The target is a bacteriocin immunity protein from Lactiplantibacillus, or possibly one domain of it.

Target sequence: MMKQQQKLARLTTVNQLLEQLNTSVPIEKVEIRKLISQAYATINQPDSVTKRYQQIPDAINELIGQLQVMAVAKKYHFSSEQDQLIANLTTSTNKMFAHGWYGLIAMSGIGK

The starting design is a 63-residue, three-helix minibinder: SIKTIFKIIRSAVEKGLSDEEFEKIVDEFAKENGLSEKERKELRSFMMRFFRYLKRLYKKLNQ

Predicted complex (target, then binder):
Amino acid sequence: MMKQQQKLARLTTVNQLLEQLNTSVPIEKVEIRKLISQAYATINQPDSVTKRYQQIPDAINELIGQLQVMAVAKKYHFSSEQDQLIANLTTSTNKMFAHGWYGLIAMSGIGK
Amino acid sequence: SIKTIFKIIRSAVEKGLSDEEFEKIVDEFAKENGLSEKERKELRSFMMRFFRYLKRLYKKLNQ
């Protein structure tokens, strides 16, 4: 099991990326900001570091899926910066919890 | 990059590709980028799962 200080550091990383993404979205884009807020709440409402850490993979996967489907449906056009923040959330979460995601990490530089 | 991967998946969902059609695109993409066997299998697994997941979410959005 990972030490509590490592879990807290990973929570900080994810929360910083969520805050950056939320800040990049205009306040009038309520639907997008609600999705981000829901992910943040899911991760940060439990009262222990271990429980919060355990929320990360499902909460972020749900958020990323919902954001990508909004792009497919043309409900929102993500800027290159916003797409990069979404990619950073994906990469960080996969490094934290994924087994067998070496292909995705190896691809991080492809298609600059 | 991960951004490129998401753009490929989004385009495929938007175009309504079948799983088989998308699988060919994924295999060609992995081959073009010179991935090892292990890397190719893992990328394929991610891309196919996320493609199916997005198709399900897109269908729910249209209900």

All structures and binding effects described here are computed, not measured. The binder lies on the target mainly through helices 1 and 3. In helix 1, Ile2 and Phe6 pack around target Thr90, while Arg10 hydrogen-bonds to target Gln68 and forms a salt bridge with Asp83. Helix 3 follows the target surface from Gly100 and Tyr102 to Lys75, and helix 2 touches target Met107 and Ile110. All mutations are in the binder.

## Variant 1

Predicted affinity following Lys3Asn, Phe6Asp, Glu39Leu and Phe46Ala turns out lower. No reliable pose emerges. The mutations remove two aromatic rings that pack on target Thr90, along with the lysine that bonds to target Ser80. Lost nonpolar packing is a plausible cause, though no mutation is isolated.

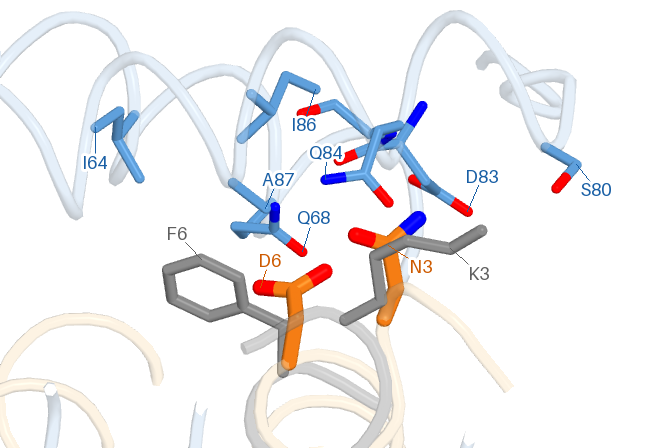
Phe6Asp and Lys3Asn are overlaid on the earlier pose near target Ile64, Gln68 and Asp83, with old side chains gray, new ones orange and target residues blue. These views use one predicted model apiece and draw its polar contacts as dashes; the discussion ignores those that don't recur across predictions.

## Variant 2

Modeled next is Leu54Val, which appears to enhance binding. Leucine packs on target Gly65 and Gln68, whereas valine keeps only Gln68. The shorter side chain may let helix 3 seat more comfortably, but the contacts do not explain the gain, as hydrogen bonds to target Met107 and Glu62 also disappear. This becomes the best design so far.

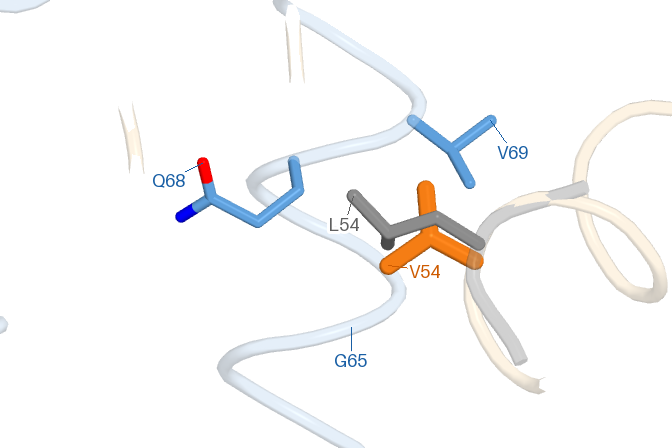
Leu54Val is shown with target Gly65, Gln68 and Val69.

## Variant 3

The computed effect of Phe46Tyr is a probable loss in affinity. The ring leaves target Thr90 and packs on Met96 and Phe97 instead. The added hydroxyl finds no hydrogen-bond partner on the target and may be costly in these largely nonpolar surroundings. Phe46 is retained.

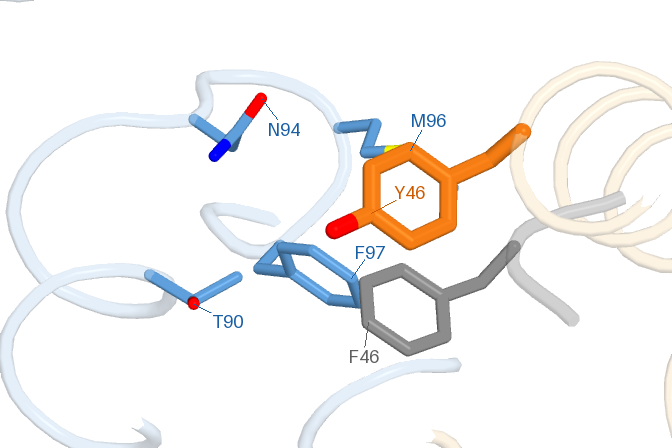
Phe46Tyr is shown with target Thr90, Asn94, Met96 and Phe97.

## Variant 4

Following Phe6Leu, Arg10Met, Leu43Pro and Phe50Val, predicted affinity is far lower. The model cannot place the binder with confidence. Methionine cannot reproduce the bonds from Arg10 to target Gln68 and Asp83, and proline is likely to distort helix 3. Either could outweigh the two smaller hydrophobic side chains, and the set is discarded.

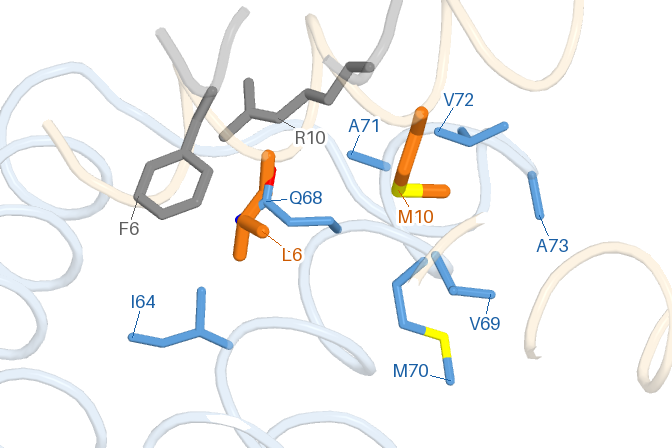
Arg10Met and Phe6Leu are overlaid on the earlier pose near target Ile64, Gln68 and Val72.

## Variant 5

Here Arg10Glu and Leu43Met are modeled, and they appear to impair binding severely. The pose is uncertain. Glutamate would replace the salt bridge to target Asp83 with repulsion, while methionine alters the side chain resting on target Met107. Their separate effects are unknown, and neither is kept.

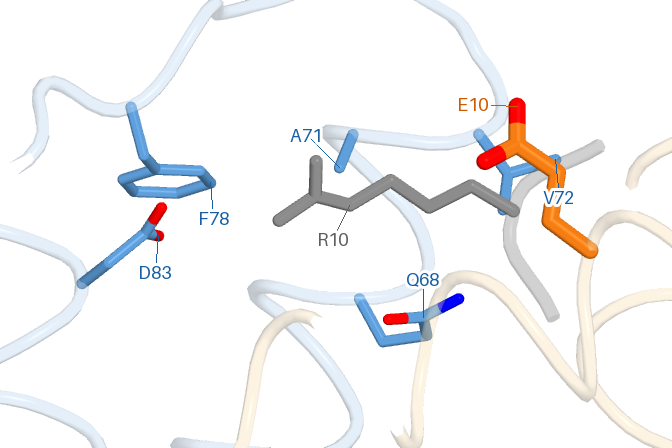
Arg10Glu is shown with target Gln68, Ala71, Val72 and Asp83.

## Variant 6

For Lys7Glu, Val13Leu and Asn33Ile, the prediction is a large loss in affinity. No dependable complex forms. The original residues graze target Asp83, pack on Val72 and pack on Ile110, respectively. A new negative charge beside Asp83 is one possible cause, and all three are dropped.

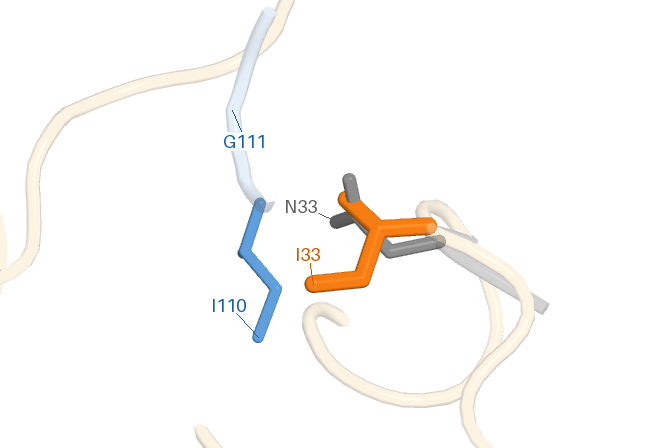
Asn33Ile is overlaid on the earlier pose beside target Ile110 and Gly111.

## Variant 7

Computed affinity following Leu43Phe turns out much lower. This mutation alone leaves the binder without a well-defined pose. Leucine packs on target Met107, and the site may need its particular shape, either against the target or within the binder's own fold. Leu43 stays.

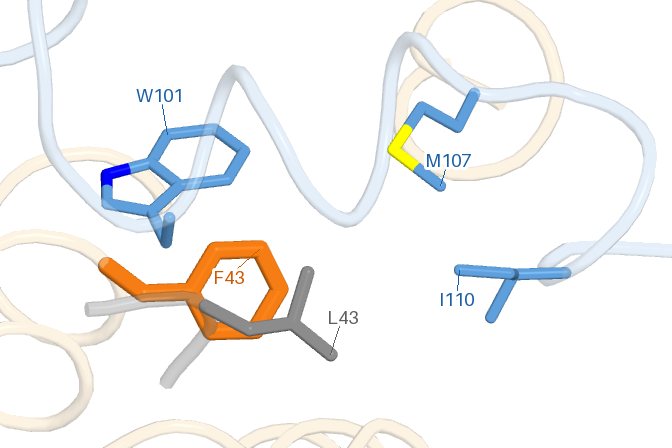
Leu43Phe is shown with target Trp101, Met107 and Ile110.

## Variant 8

Modeled together, Arg10Asn, Asn33His, Phe50Leu and Tyr53Glu appear to weaken binding greatly. The placement is unreliable. Asparagine lacks the reach and charge that arginine offers target Asp83, and Glu53 would put an acid beside target Glu62. Contacts with target Ile110 and Ile64 may also suffer. None is carried forward.

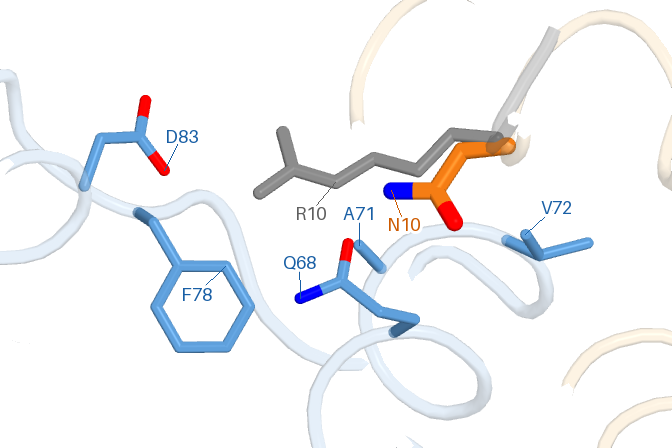
Arg10Asn is overlaid on the earlier pose near target Gln68, Val72 and Asp83.

## Variant 9

The computed effect of Ile2Met, Leu43Glu and Tyr58Trp is a steep loss in affinity. No convincing pose results. The original residues pack on target Ala87 and Thr90, on Met107, and on Val72 and Ala73, respectively. Given the sensitivity of position 43, a charge there is a reasonable suspect. The set is rejected.

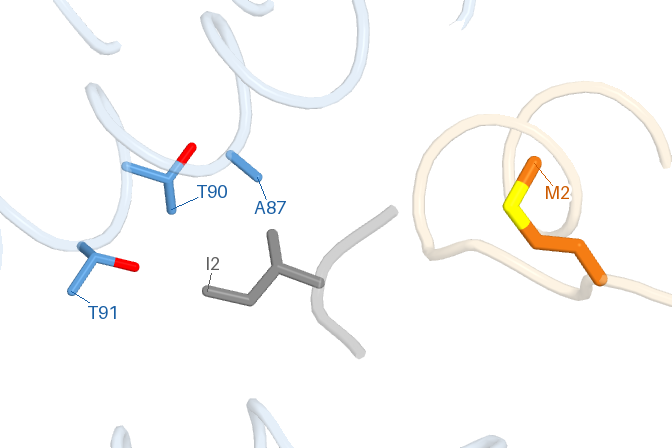
Ile2Met is overlaid on the earlier pose beside target Ala87, Thr90 and Thr91.

## Variant 10

After Phe6Lys, Arg10His, Asn33Leu and Phe50Leu, predicted affinity falls sharply. The binding mode is unresolved. Lysine would bring a charge toward target Ile64 and Ile86, while the short, mostly neutral histidine is unlikely to preserve the salt bridge with target Asp83. Individual contributions cannot be separated, and all are discarded.

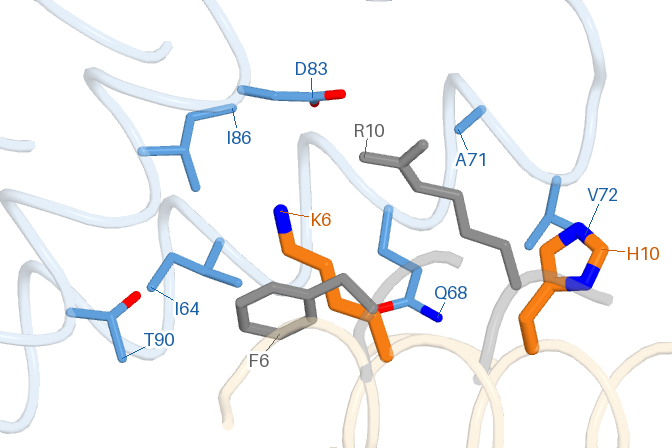
Arg10His and Phe6Lys are shown with target Ile64, Gln68, Asp83 and Ile86.

## Variant 11

This model carries Ile5Phe, Phe29Asn and Glu39Leu, which appear to impair binding heavily. No trustworthy pose is found. Ile5 only brushes target Met107, Phe29 has no persistent target contact, and Glu39 packs on target Ala106. These modest contacts explain little, so a disturbed binder core is possible. None is kept.

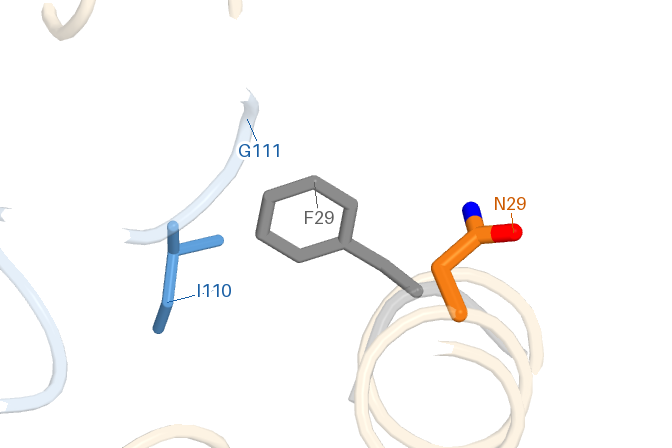
Phe29Asn is overlaid on the earlier pose near target Ile110 and Gly111.

## Variant 12

For Leu61Asn, the calculation points to a loss in affinity. Leucine lightly touches target Val69, Ala73 and Lys75, whereas asparagine grazes only Val69. Even loose nonpolar cover at this edge seems useful, and asparagine also favors a helix less. Leu61 is retained.

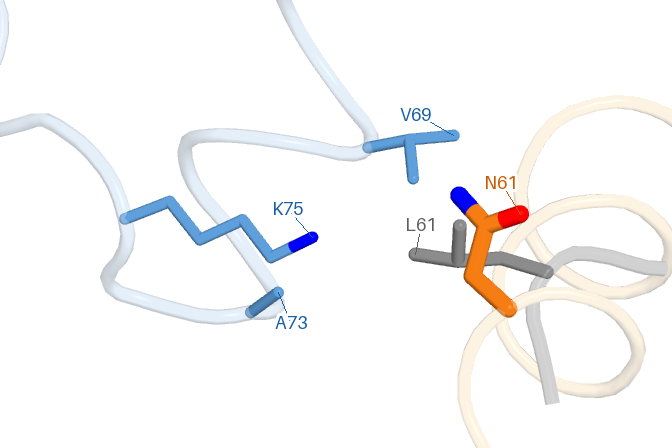
Leu61Asn is shown with target Val69, Ala73 and Lys75.

## Variant 13

Predicted affinity following Glu42Asp and Tyr53His turns out higher. Tyrosine's packing on target Glu62 and Gly65 gives way to a hydrogen bond from histidine to Glu62. Position 42 remains marginal, shifting from target Gly100 and Gly103 to Met96. The new bond may contribute, although neither mutation is tested alone. Both enter the best design so far.

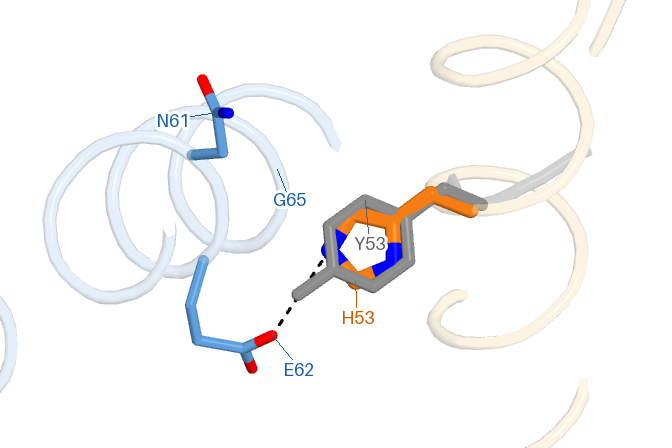
Tyr53His is shown with target Asn61, Glu62 and Gly65.

## Variant 14

Modeled next are Ile2Met, Phe6Leu and Lys59Arg, and they appear to enhance binding. Met2 keeps target Ala87, Thr90 and Phe97. Leu6 gives up target Ile64 and Thr90, but packs on Ile86 and Ala87 and makes a backbone hydrogen bond to Gln68. Position 59 stays clear of the target. Binder Lys7 gains a salt bridge with target Asp83, suggesting that helix 1 seats better.

All three are carried forward. Met2 and Leu6 also occur in variants 9 and 4, where their companion mutations may have masked any benefit.

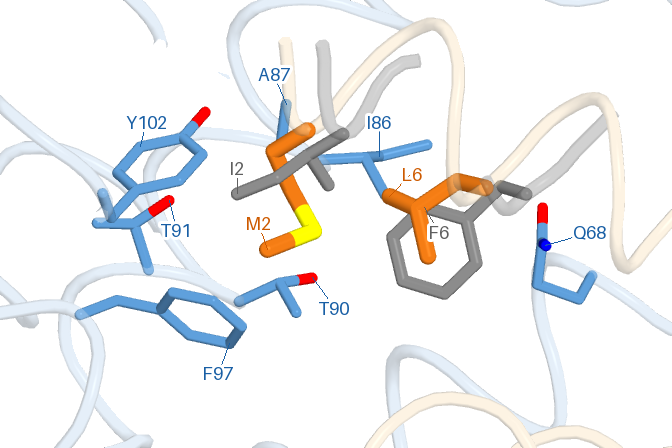
Ile2Met and Phe6Leu are shown with target Gln68, Ile86, Ala87, Thr90 and Phe97.

## Variant 15

The computed effect of Glu14Ala, Lys38Gln, Glu39Gln and Phe50Gln is a probable gain in affinity. Position 50 trades packing on target Ile64 for a hydrogen bond to Asn61. Position 39 still packs on target Trp101, and position 38 has no lasting contact. The salt bridge from Glu14 to target Lys74 and a hydrogen bond from binder Arg49 to target Asn94 are lost, so both seem dispensable here. The four are adopted together, with credit unassigned.

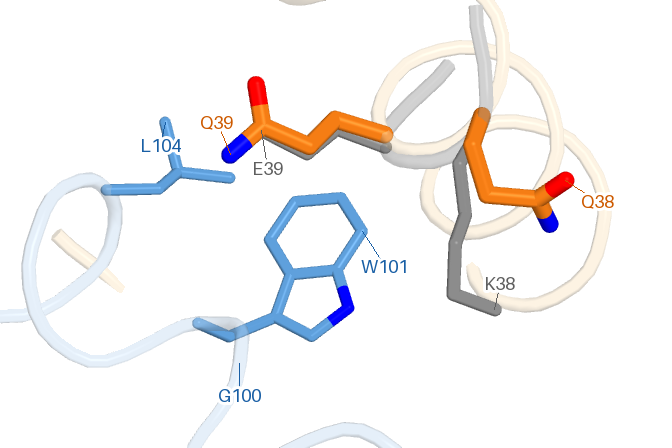
Glu39Gln and Lys38Gln are shown with target Gly100, Trp101 and Leu104.

## Variant 16

Modeled affinity following Lys3Tyr and Val13Met is essentially unchanged. Tyrosine loses the hydrogen bond to target Ser80 but still packs on Asp83 and Gln84, and methionine covers target Val72 as valine does. Both sites may tolerate extra bulk, or the effects may cancel. Lys3 and Val13 remain.

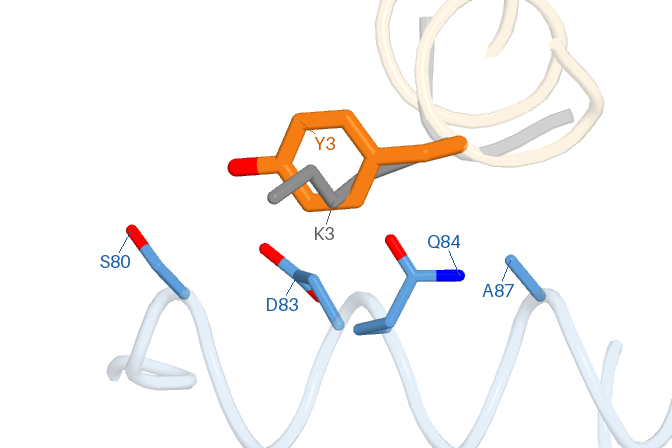
Lys3Tyr is shown with target Ser80, Asp83, Gln84 and Ala87.

## Variant 17

Here Val13Leu, Gln39Met, His53Phe and Leu57Asn are modeled, and they appear to impair binding markedly. Positions 13 and 39 keep their partners. Phe53 packs on target Glu62, Gly65 and Gln66 but loses the bond histidine now makes to the Asn61 backbone. Binder Gln50 switches from target Asn61 to Gln68. Asn57 only skims target Gln66 and Val69, where leucine packs. These losses plausibly act together, and the set is rejected.

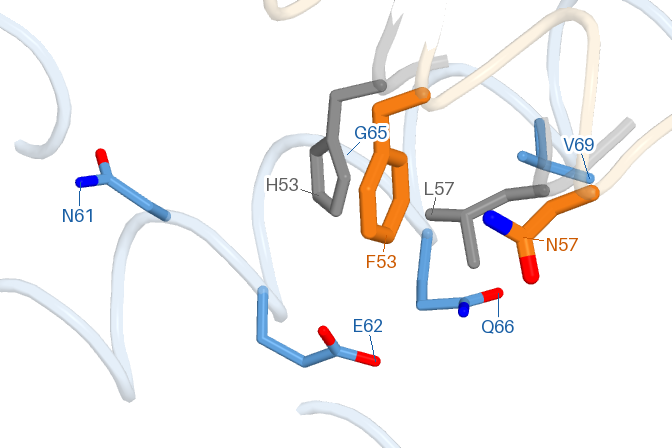
His53Phe and Leu57Asn are shown with target Asn61, Glu62, Gly65, Gln66 and Val69.

## Final design

Variant 15 is the best overall, with a confidently modeled interface and far better predicted binding than the start. It carries Ile2Met, Phe6Leu, Glu14Ala, Lys38Gln, Glu39Gln, Glu42Asp, Phe50Gln, Tyr53His, Leu54Val and Lys59Arg.

Final sequence: SMKTILKIIRSAVAKGLSDEEFEKIVDEFAKENGLSEQQRKDLRSFMMRQFRHVKRLYRKLNQ

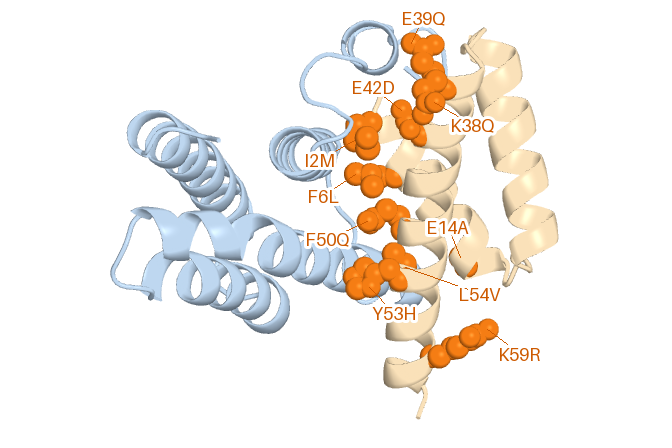
The final complex is shown with the target pale blue, the binder pale orange and side chains differing from the start as orange spheres.

## Target preferences

On binder helix 1, the predictions favor nonpolar Met2 and Leu6 against the target patch around Ile86, Ala87 and Thr90, with basic Lys7 and Arg10 facing target Asp83. Arg10 also bonds to target Gln68, and every variant replacing it fares much worse, though always alongside other mutations.

On helix 3, they favor phenylalanine at 46 against target Thr90, Met96 and Phe97, and a compact valine at 54 against Gln68. Polar Gln50 and His53 suit target Asn61, while Leu57, Tyr58 and Leu61 cover the stretch from target Gly65 to Lys75. Leu43 is best preserved, although it has no steady target contact in the final model.

Single mutations argue against tyrosine at 46, phenylalanine at 43 and asparagine at 61. Combined mutations argue more tentatively against acids facing target Asp83 or Glu62, charges at binder position 6, and asparagine at binder positions 29 and 57.